Mutations in a minibinder against a type IV pilus biogenesis protein from Salipiger marinus

Target sequence: MAQTGTPPQIAATATTQAPLPRSRPLLLGVFGRDQHRAALVLKKNGRTEAVGIGDMVDGAQVVAIDQNRIALARRGAAQWITLPN

Starting binder sequence: SEVKNLYKSIKLVTRYLVSALKKKNYDLIGEFIIALIIYQKELNKYLGYSPKDDKKRLKKFKKYLIKELKKKGVSKKAIKDFDKMFDKIINQ

A model of the two together, with the target as the first chain:
Amino acid sequence: MAQTGTPPQIAATATTQAPLPRSRPLLLGVFGRDQHRAALVLKKNGRTEAVGIGDMVDGAQVVAIDQNRIALARRGAAQWITLPN
Amino acid sequence: SEVKNLYKSIKLVTRYLVSALKKKNYDLIGEFIIALIIYQKELNKYLGYSPKDDKKRLKKFKKYLIKELKKKGVSKKAIKDFDKMFDKIINQ
């Protein structure tokens, strides 16, 4: 099994890449297909959780899940969190 | 494709695991092992493997990860800790 690449994080905290970002929720990846996509996130409480559209995570609602990003909504404002390249 | 995205996610979380191992952050090491196992099980499903083979395939995945950790300069002691923690998680 071949594994390549070094990803940066691109999100609401639009910062330079760090080896282990401190921001939460931290997007670890996306899996599944089409309307059944889920995202794996590291939450503020230090636990990993799979979340889908409509789920709450760290006080925000997941409103979209793309191949490399999720959208989180708070108080009517949405922010994208993107997996690094 | 979903398979390509799973490979990308495994690579990302492996890099985070390396960082957690170097910092000896055992709580994060555990969470990243759990995340990697979830992704590898998903990849195995897309590749057509039976879930009955999960433990066998996860042991192969652990060996792959140990090779990656060595390449990234993780110490022998930290790799030994990783090996024990990985085994503990898959045997639950």
């Amino acid at each position: 099994m071949a594994q390549t690449g070094t990803p940066p994080q691109i999100a609401a905290t639009a910062t330079t890449q760090a080896p282990l970002p401190r921001s939460r929720p931290l997007l670890l990846g996306v899996f599944g297909r089409d309307q059944h996509r889920a995202a794996l996130v590291l939450k503020k409480n230090g636990r990993t959780e799979a979340v889908g559209i409509g789920d709450m995570v760290d006080g925000a609602q997941v409103v979209a899940i793309d191949q490399n990003r999720i959208a989180l909504a708070r108080r009517g404002a949405a922010q994208w969190i993107t997996l690094p390249n | 494709s979903e398979v390509k995205n799973l490979y990308k996610s495994i690579k990302l979380v492996t890099r985070y695991l390396v960082s957690a191992l170097k910092k000896k952050n055992y709580d994060l090491i555990g969470e990243f092992i759990i995340a990697l196992i979830i992704y590898q099980k998903e990849l195995n499903k897309y590749l057509g493997y039976s879930p009955k083979d999960d433990k066998k395939r996860l042991k192969k995945f652990k060996k792959y990860l140990i090779k990656e950790l060595k390449k990234k300069g993780v110490s022998k002691k930290a790799i030994k800790d990783f090996d024990k923690m990985f085994d503990k998680i898959i045997n639950q």

All structures and binding effects described here come from computer modelling and scoring of the interface, not from measurement.

(1) The mutant carrying L12→I and F32→N is predicted to destabilize the complex severely. In the starting design, L12 on binder helix 1 rests against target P84, and F32 on helix 2 lies against target L20, L28 and L42. The mutant cannot be placed reliably. A polar asparagine probably suits that leucine cluster poorly, although the mutations are not tested separately.

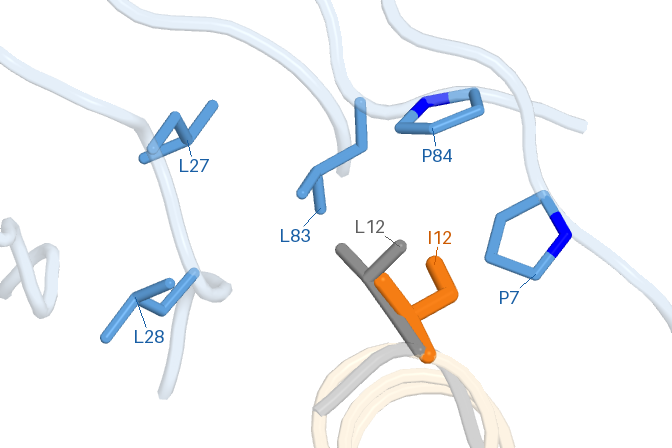
Binder L12→I near target L27, L28, L83 and P84, with the old side chain gray, the new one orange and target residues blue. These views use one predicted model apiece and draw its polar contacts as dashes; the discussion ignores those that don't recur across predictions.

(2) With E31→Q and F32→R, predicted affinity is much lower. Binder E31 forms a salt bridge with target R47 and hydrogen bonds with target T48, but the mutant has no dependable binding mode. Arginine at 32 would bring a charge among the target's leucines, a plausible cause of the loss.

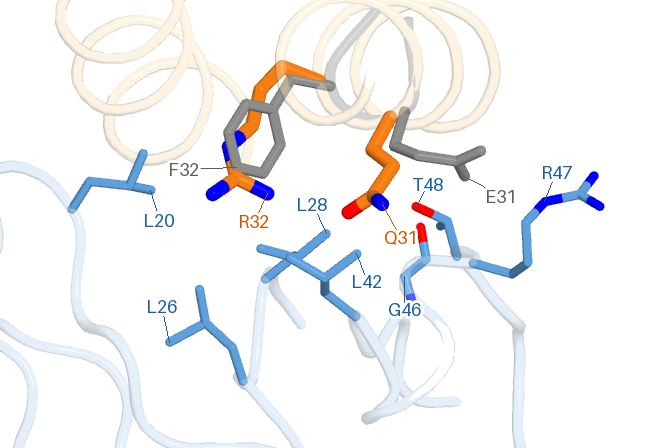
Binder E31→Q and F32→R with target L20, L28, L42, R47 and T48.

(3) S9→D is expected to hurt greatly. The serine, on helix 1, only grazes the target strand at L28, G29 and V30; with aspartate, the model finds no convincing arrangement. A carboxylate is probably costly to bury against this uncharged strand.

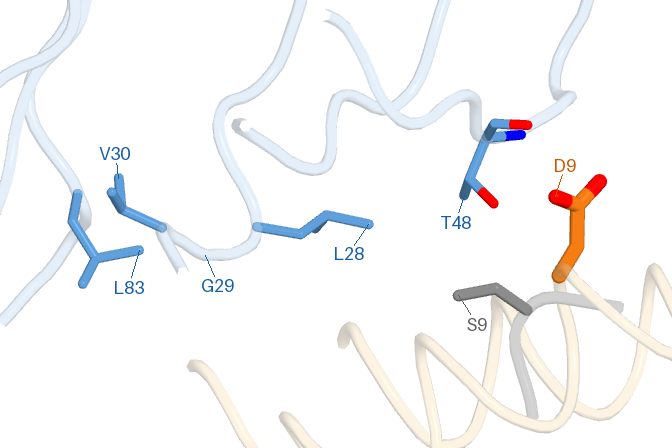
Binder S9→D beside target L28, G29 and V30.

(4) L12→S together with S19→T is far inferior by the score. Binder S12 merely brushes target L83 and P84. Binder T19 trades the serine's contact with target L20 for one with Q17 and a hydrogen bond to the A18 backbone, and the binder shifts position. Reduced nonpolar contact at either site could be responsible.

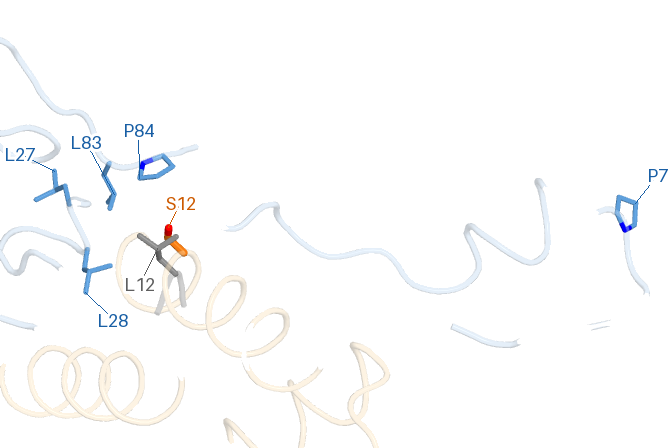
Binder L12→S near target L83 and P84.

(5) A78→V leaves predicted affinity essentially unchanged and is not kept. Neither alanine nor valine at this helix 4 position makes lasting contact with the target.

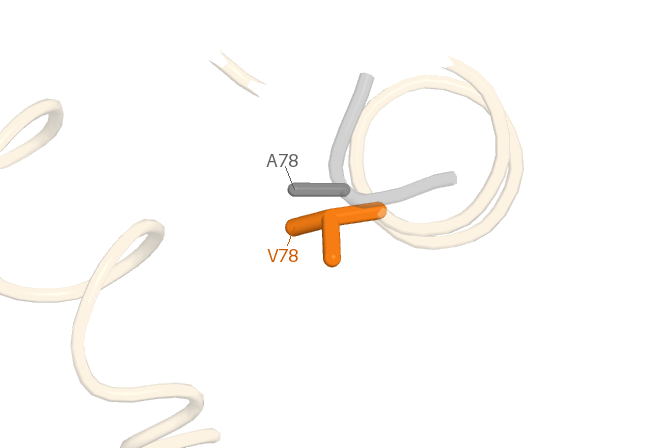
Binder A78→V, with no target residue close enough to be drawn.

(6) Combining S9→D with Q40→I is predicted to destabilize the complex strongly. Binder Q40, on helix 2, has no persistent target contact, and the mutant has no reliable placement. Since S9→D alone does the same, little can be learned about the isoleucine.

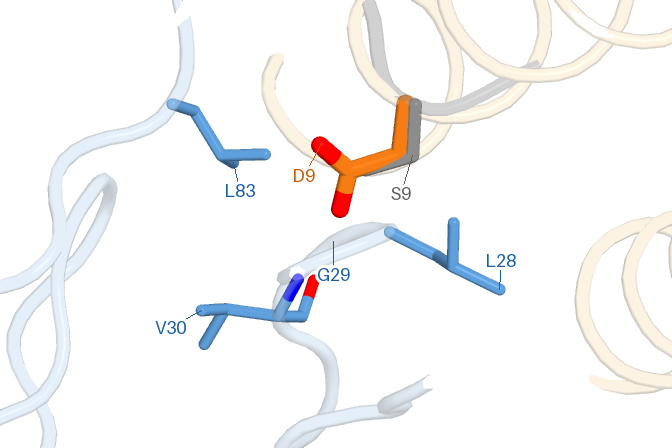
Binder S9→D with target L28, G29, V30 and L83.

(7) For E31→G with Y39→G, predicted affinity falls sharply. Binder Y39, on helix 2, lies against target L28, G29, F31 and L40 and hydrogen bonds to the backbone of L28 and G29. The glycines remove both this ring and the side chain that engages target R47 and T48, and may also loosen the helix. No trustworthy complex emerges.

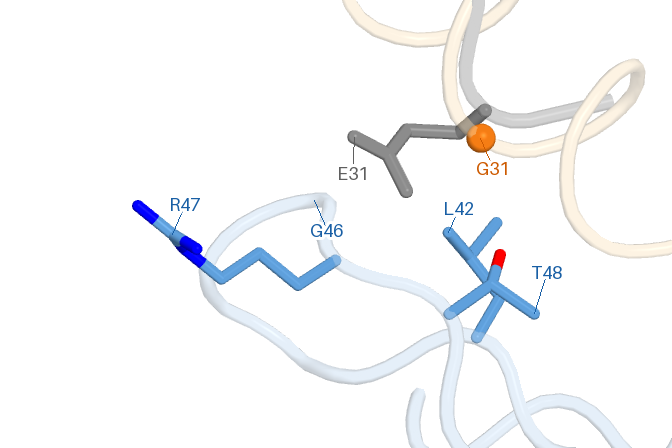
Binder E31→G beside target L42, G46, R47 and T48.

(8) R15→K is expected to hurt. The arginine, on helix 1, lightly touches target A18 and P19, whereas the lysine settles against A18. The charge is preserved, and these contacts do not explain the decline.

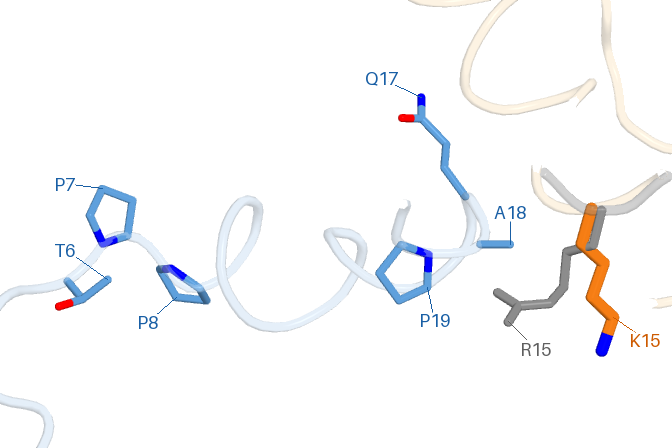
Binder R15→K near target Q17, A18 and P19.

(9) The L12→A mutant is inferior by the score. Alanine contacts target L83 instead of P84. Binder N5, R15 and Y16 gain contacts with target Q67, N85 and P84, respectively, while binder E31 loses the hydrogen bond from its own backbone to target T48. The leucine's bulk may help seat the binder as a whole.

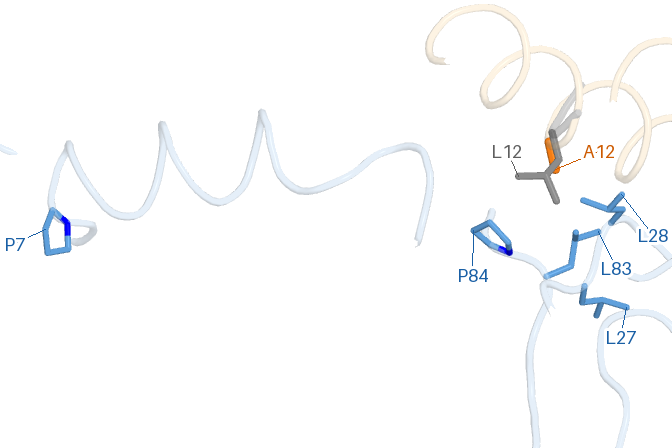
Binder L12→A near target L28, L83 and P84.

(10) Predicted affinity is lower with L28→V on binder helix 2. Valine still meets target L42, as leucine does, but the binder moves. The shorter, branched side chain may maintain that contact only at the expense of the overall fit. The starting design remains the current lead.

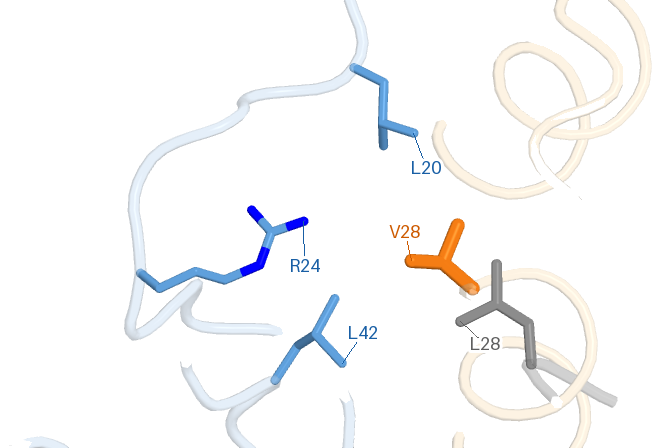
Binder L28→V with target L20, R24 and L42.

(11) E31→Q with E42→L is predicted to stabilize the complex, and this mutant becomes the current lead. Binder Q31 gives up the salt bridge to target R47 but retains the hydrogen bonds to T48 and the contacts with L42, G46 and R47. Binder L42, on helix 2, lies against target F31 as the glutamate did, plausibly as a better nonpolar partner for the ring. Binder E2 gains a hydrogen bond to the target G32 backbone, and binder L28 loses contact with target L42. Neither mutation can be credited alone, but the tolerance of Q31 here points to F32→R as the likelier problem in mutant 2.

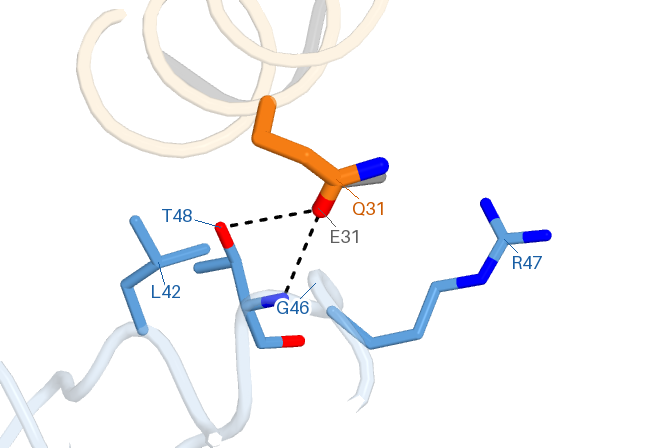
Binder E31→Q beside target L42, G46, R47 and T48.

(12) Adding R15→F and Y16→F to the current lead is expected to hurt considerably. Binder Y16, on helix 1, nestles among target P19, L20, P21, L26 and L28; phenylalanine keeps most of these, exchanging P19 for P84. Binder F15 lacks the arginine's light contact with target A18, and binder I38 parts from target L40. These modest changes do not clearly account for so large an effect or assign it to either mutation.

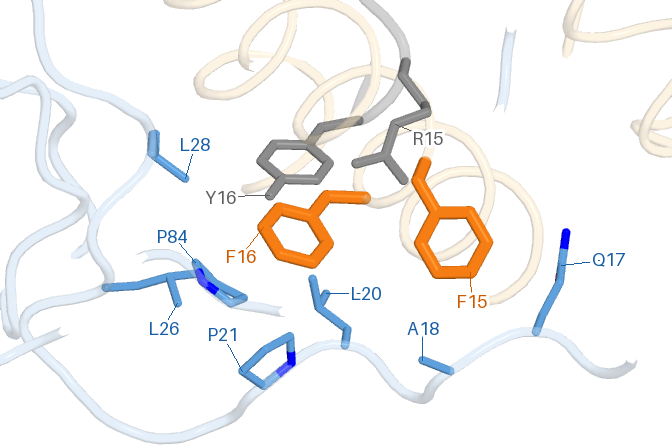
Binder R15→F and Y16→F with target A18, L20, P21, L26, L28 and P84.

(13) The pair Y16→E and Y39→I gives a far lower predicted affinity. Both tyrosines contact target L28 and its neighbours, and without them the binder's position is uncertain. Glutamate would put a charge among prolines and leucines, and isoleucine lacks the ring's reach; either could contribute.

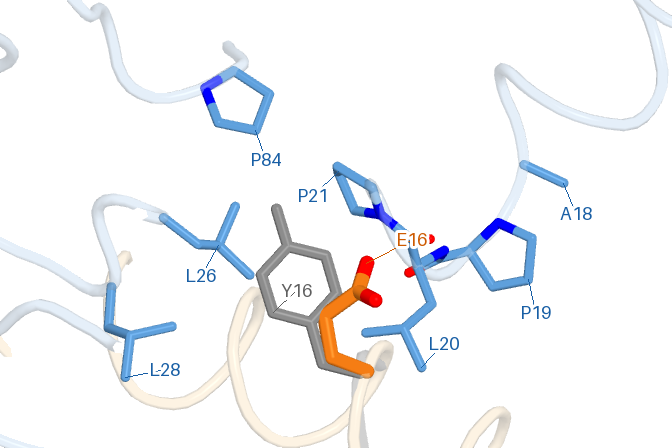
Binder Y16→E near target P19, L20, P21, L26 and L28.

(14) Y39→F is superior by the score and joins Q31 and L42 in the current lead. The ring stays against target L28, G29 and L40, although the contact with target F31 and the hydroxyl's hydrogen bonds disappear. Binder S9 now hydrogen bonds to the target L28 backbone. Removing the hydroxyl may spare the cost of burying it while letting the serine satisfy that backbone instead.

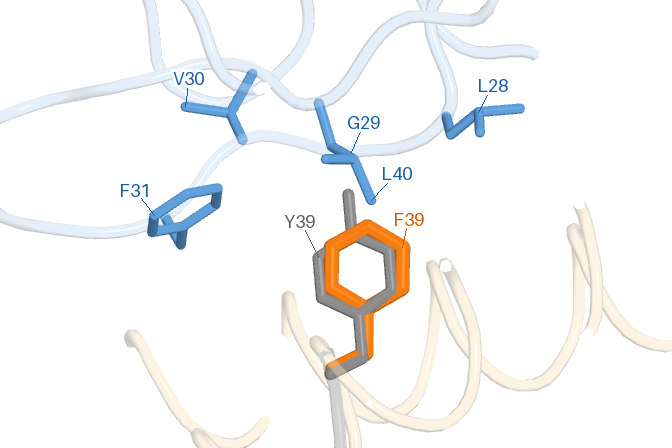
Binder Y39→F with target L28, G29, F31 and L40.

(15) K22→L is about neutral by the score and is not adopted. The lysine, on helix 1, only skims target Q17, and leucine finds no steady partner, suggesting a peripheral position. Binder R15 also loses its contact with target A18.

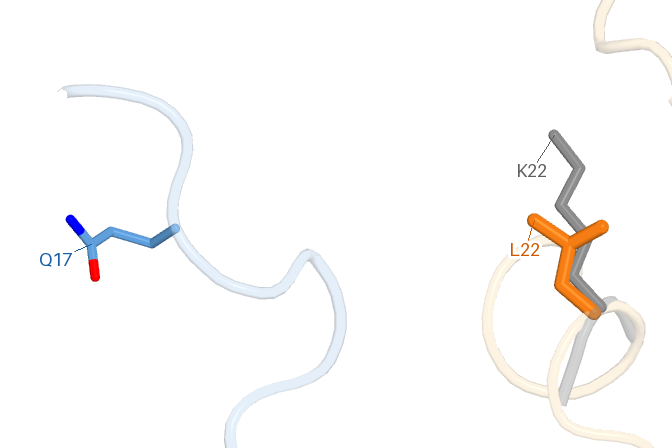
Binder K22→L near target Q17.

(16) No appreciable change in predicted affinity follows L6→I, so the current lead stands. On helix 1, leucine grazes target F31, and isoleucine grazes both V30 and F31. Binder Y46 gains a hydrogen bond to the target G32 backbone, without evident benefit.

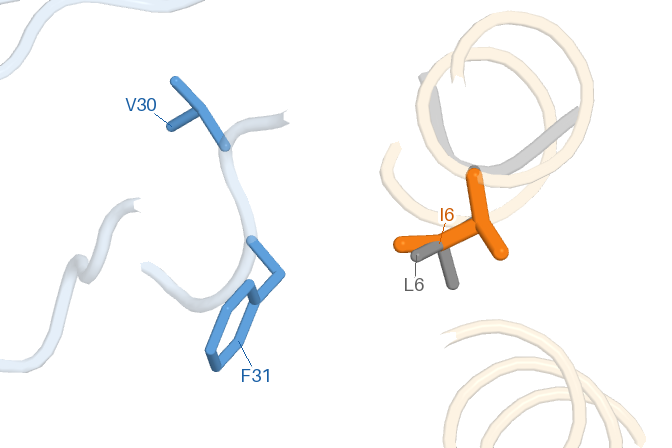
Binder L6→I beside target V30 and F31.

(17) I38→Y is expected neither to help nor to hurt, and is set aside. Tyrosine preserves this helix 2 position's contact with target L40 and also reaches F31, while binder R15 loses contact with target A18. The site apparently has room for a ring but does not need one.

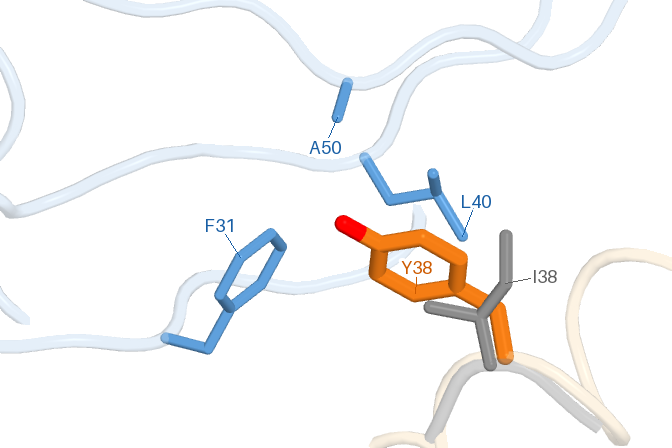
Binder I38→Y with target F31, L40 and A50.

The best design overall is mutant 14, which carries E31→Q, Y39→F and E42→L. Its interface is modelled with confidence, and its predicted affinity is much higher than that of the starting design.

Final binder sequence: SEVKNLYKSIKLVTRYLVSALKKKNYDLIGQFIIALIIFQKLLNKYLGYSPKDDKKRLKKFKKYLIKELKKKGVSKKAIKDFDKMFDKIINQ

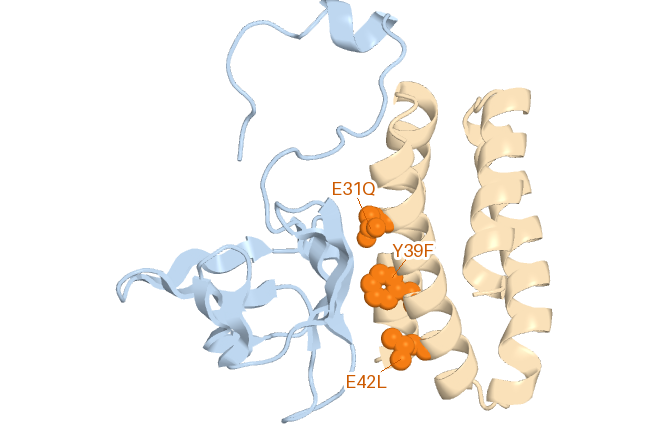
The final complex, with the target pale blue, the binder pale orange and the side chains that differ from the start as orange spheres.

The predictions favor a binder that covers the target's nonpolar surface around L20, L26, L28, L40 and L42 with large side chains from helices 1 and 2. Aromatic rings at binder positions 16, 32 and 39 carry this core: tyrosine at 16 and phenylalanine at 32 are retained, and phenylalanine is preferred to tyrosine at 39. Leucine is favored over the smaller residues tried at binder 12, facing target P84, and at binder 28. Arginine is preferred at 15, for unclear reasons.

The favored polar contacts are neutral: a small serine at binder 9 bonding to the target L28 backbone, and glutamine at binder 31 bonding to target T48. The salt bridge to target R47 appears dispensable, at least when binder 42 presents leucine to target F31. Binder positions 6, 22, 38 and 78 tolerate the substitutions tried. The predictions argue against aspartate at 9 and, on evidence from paired mutations only, against replacing the core rings with charged, polar or much smaller residues.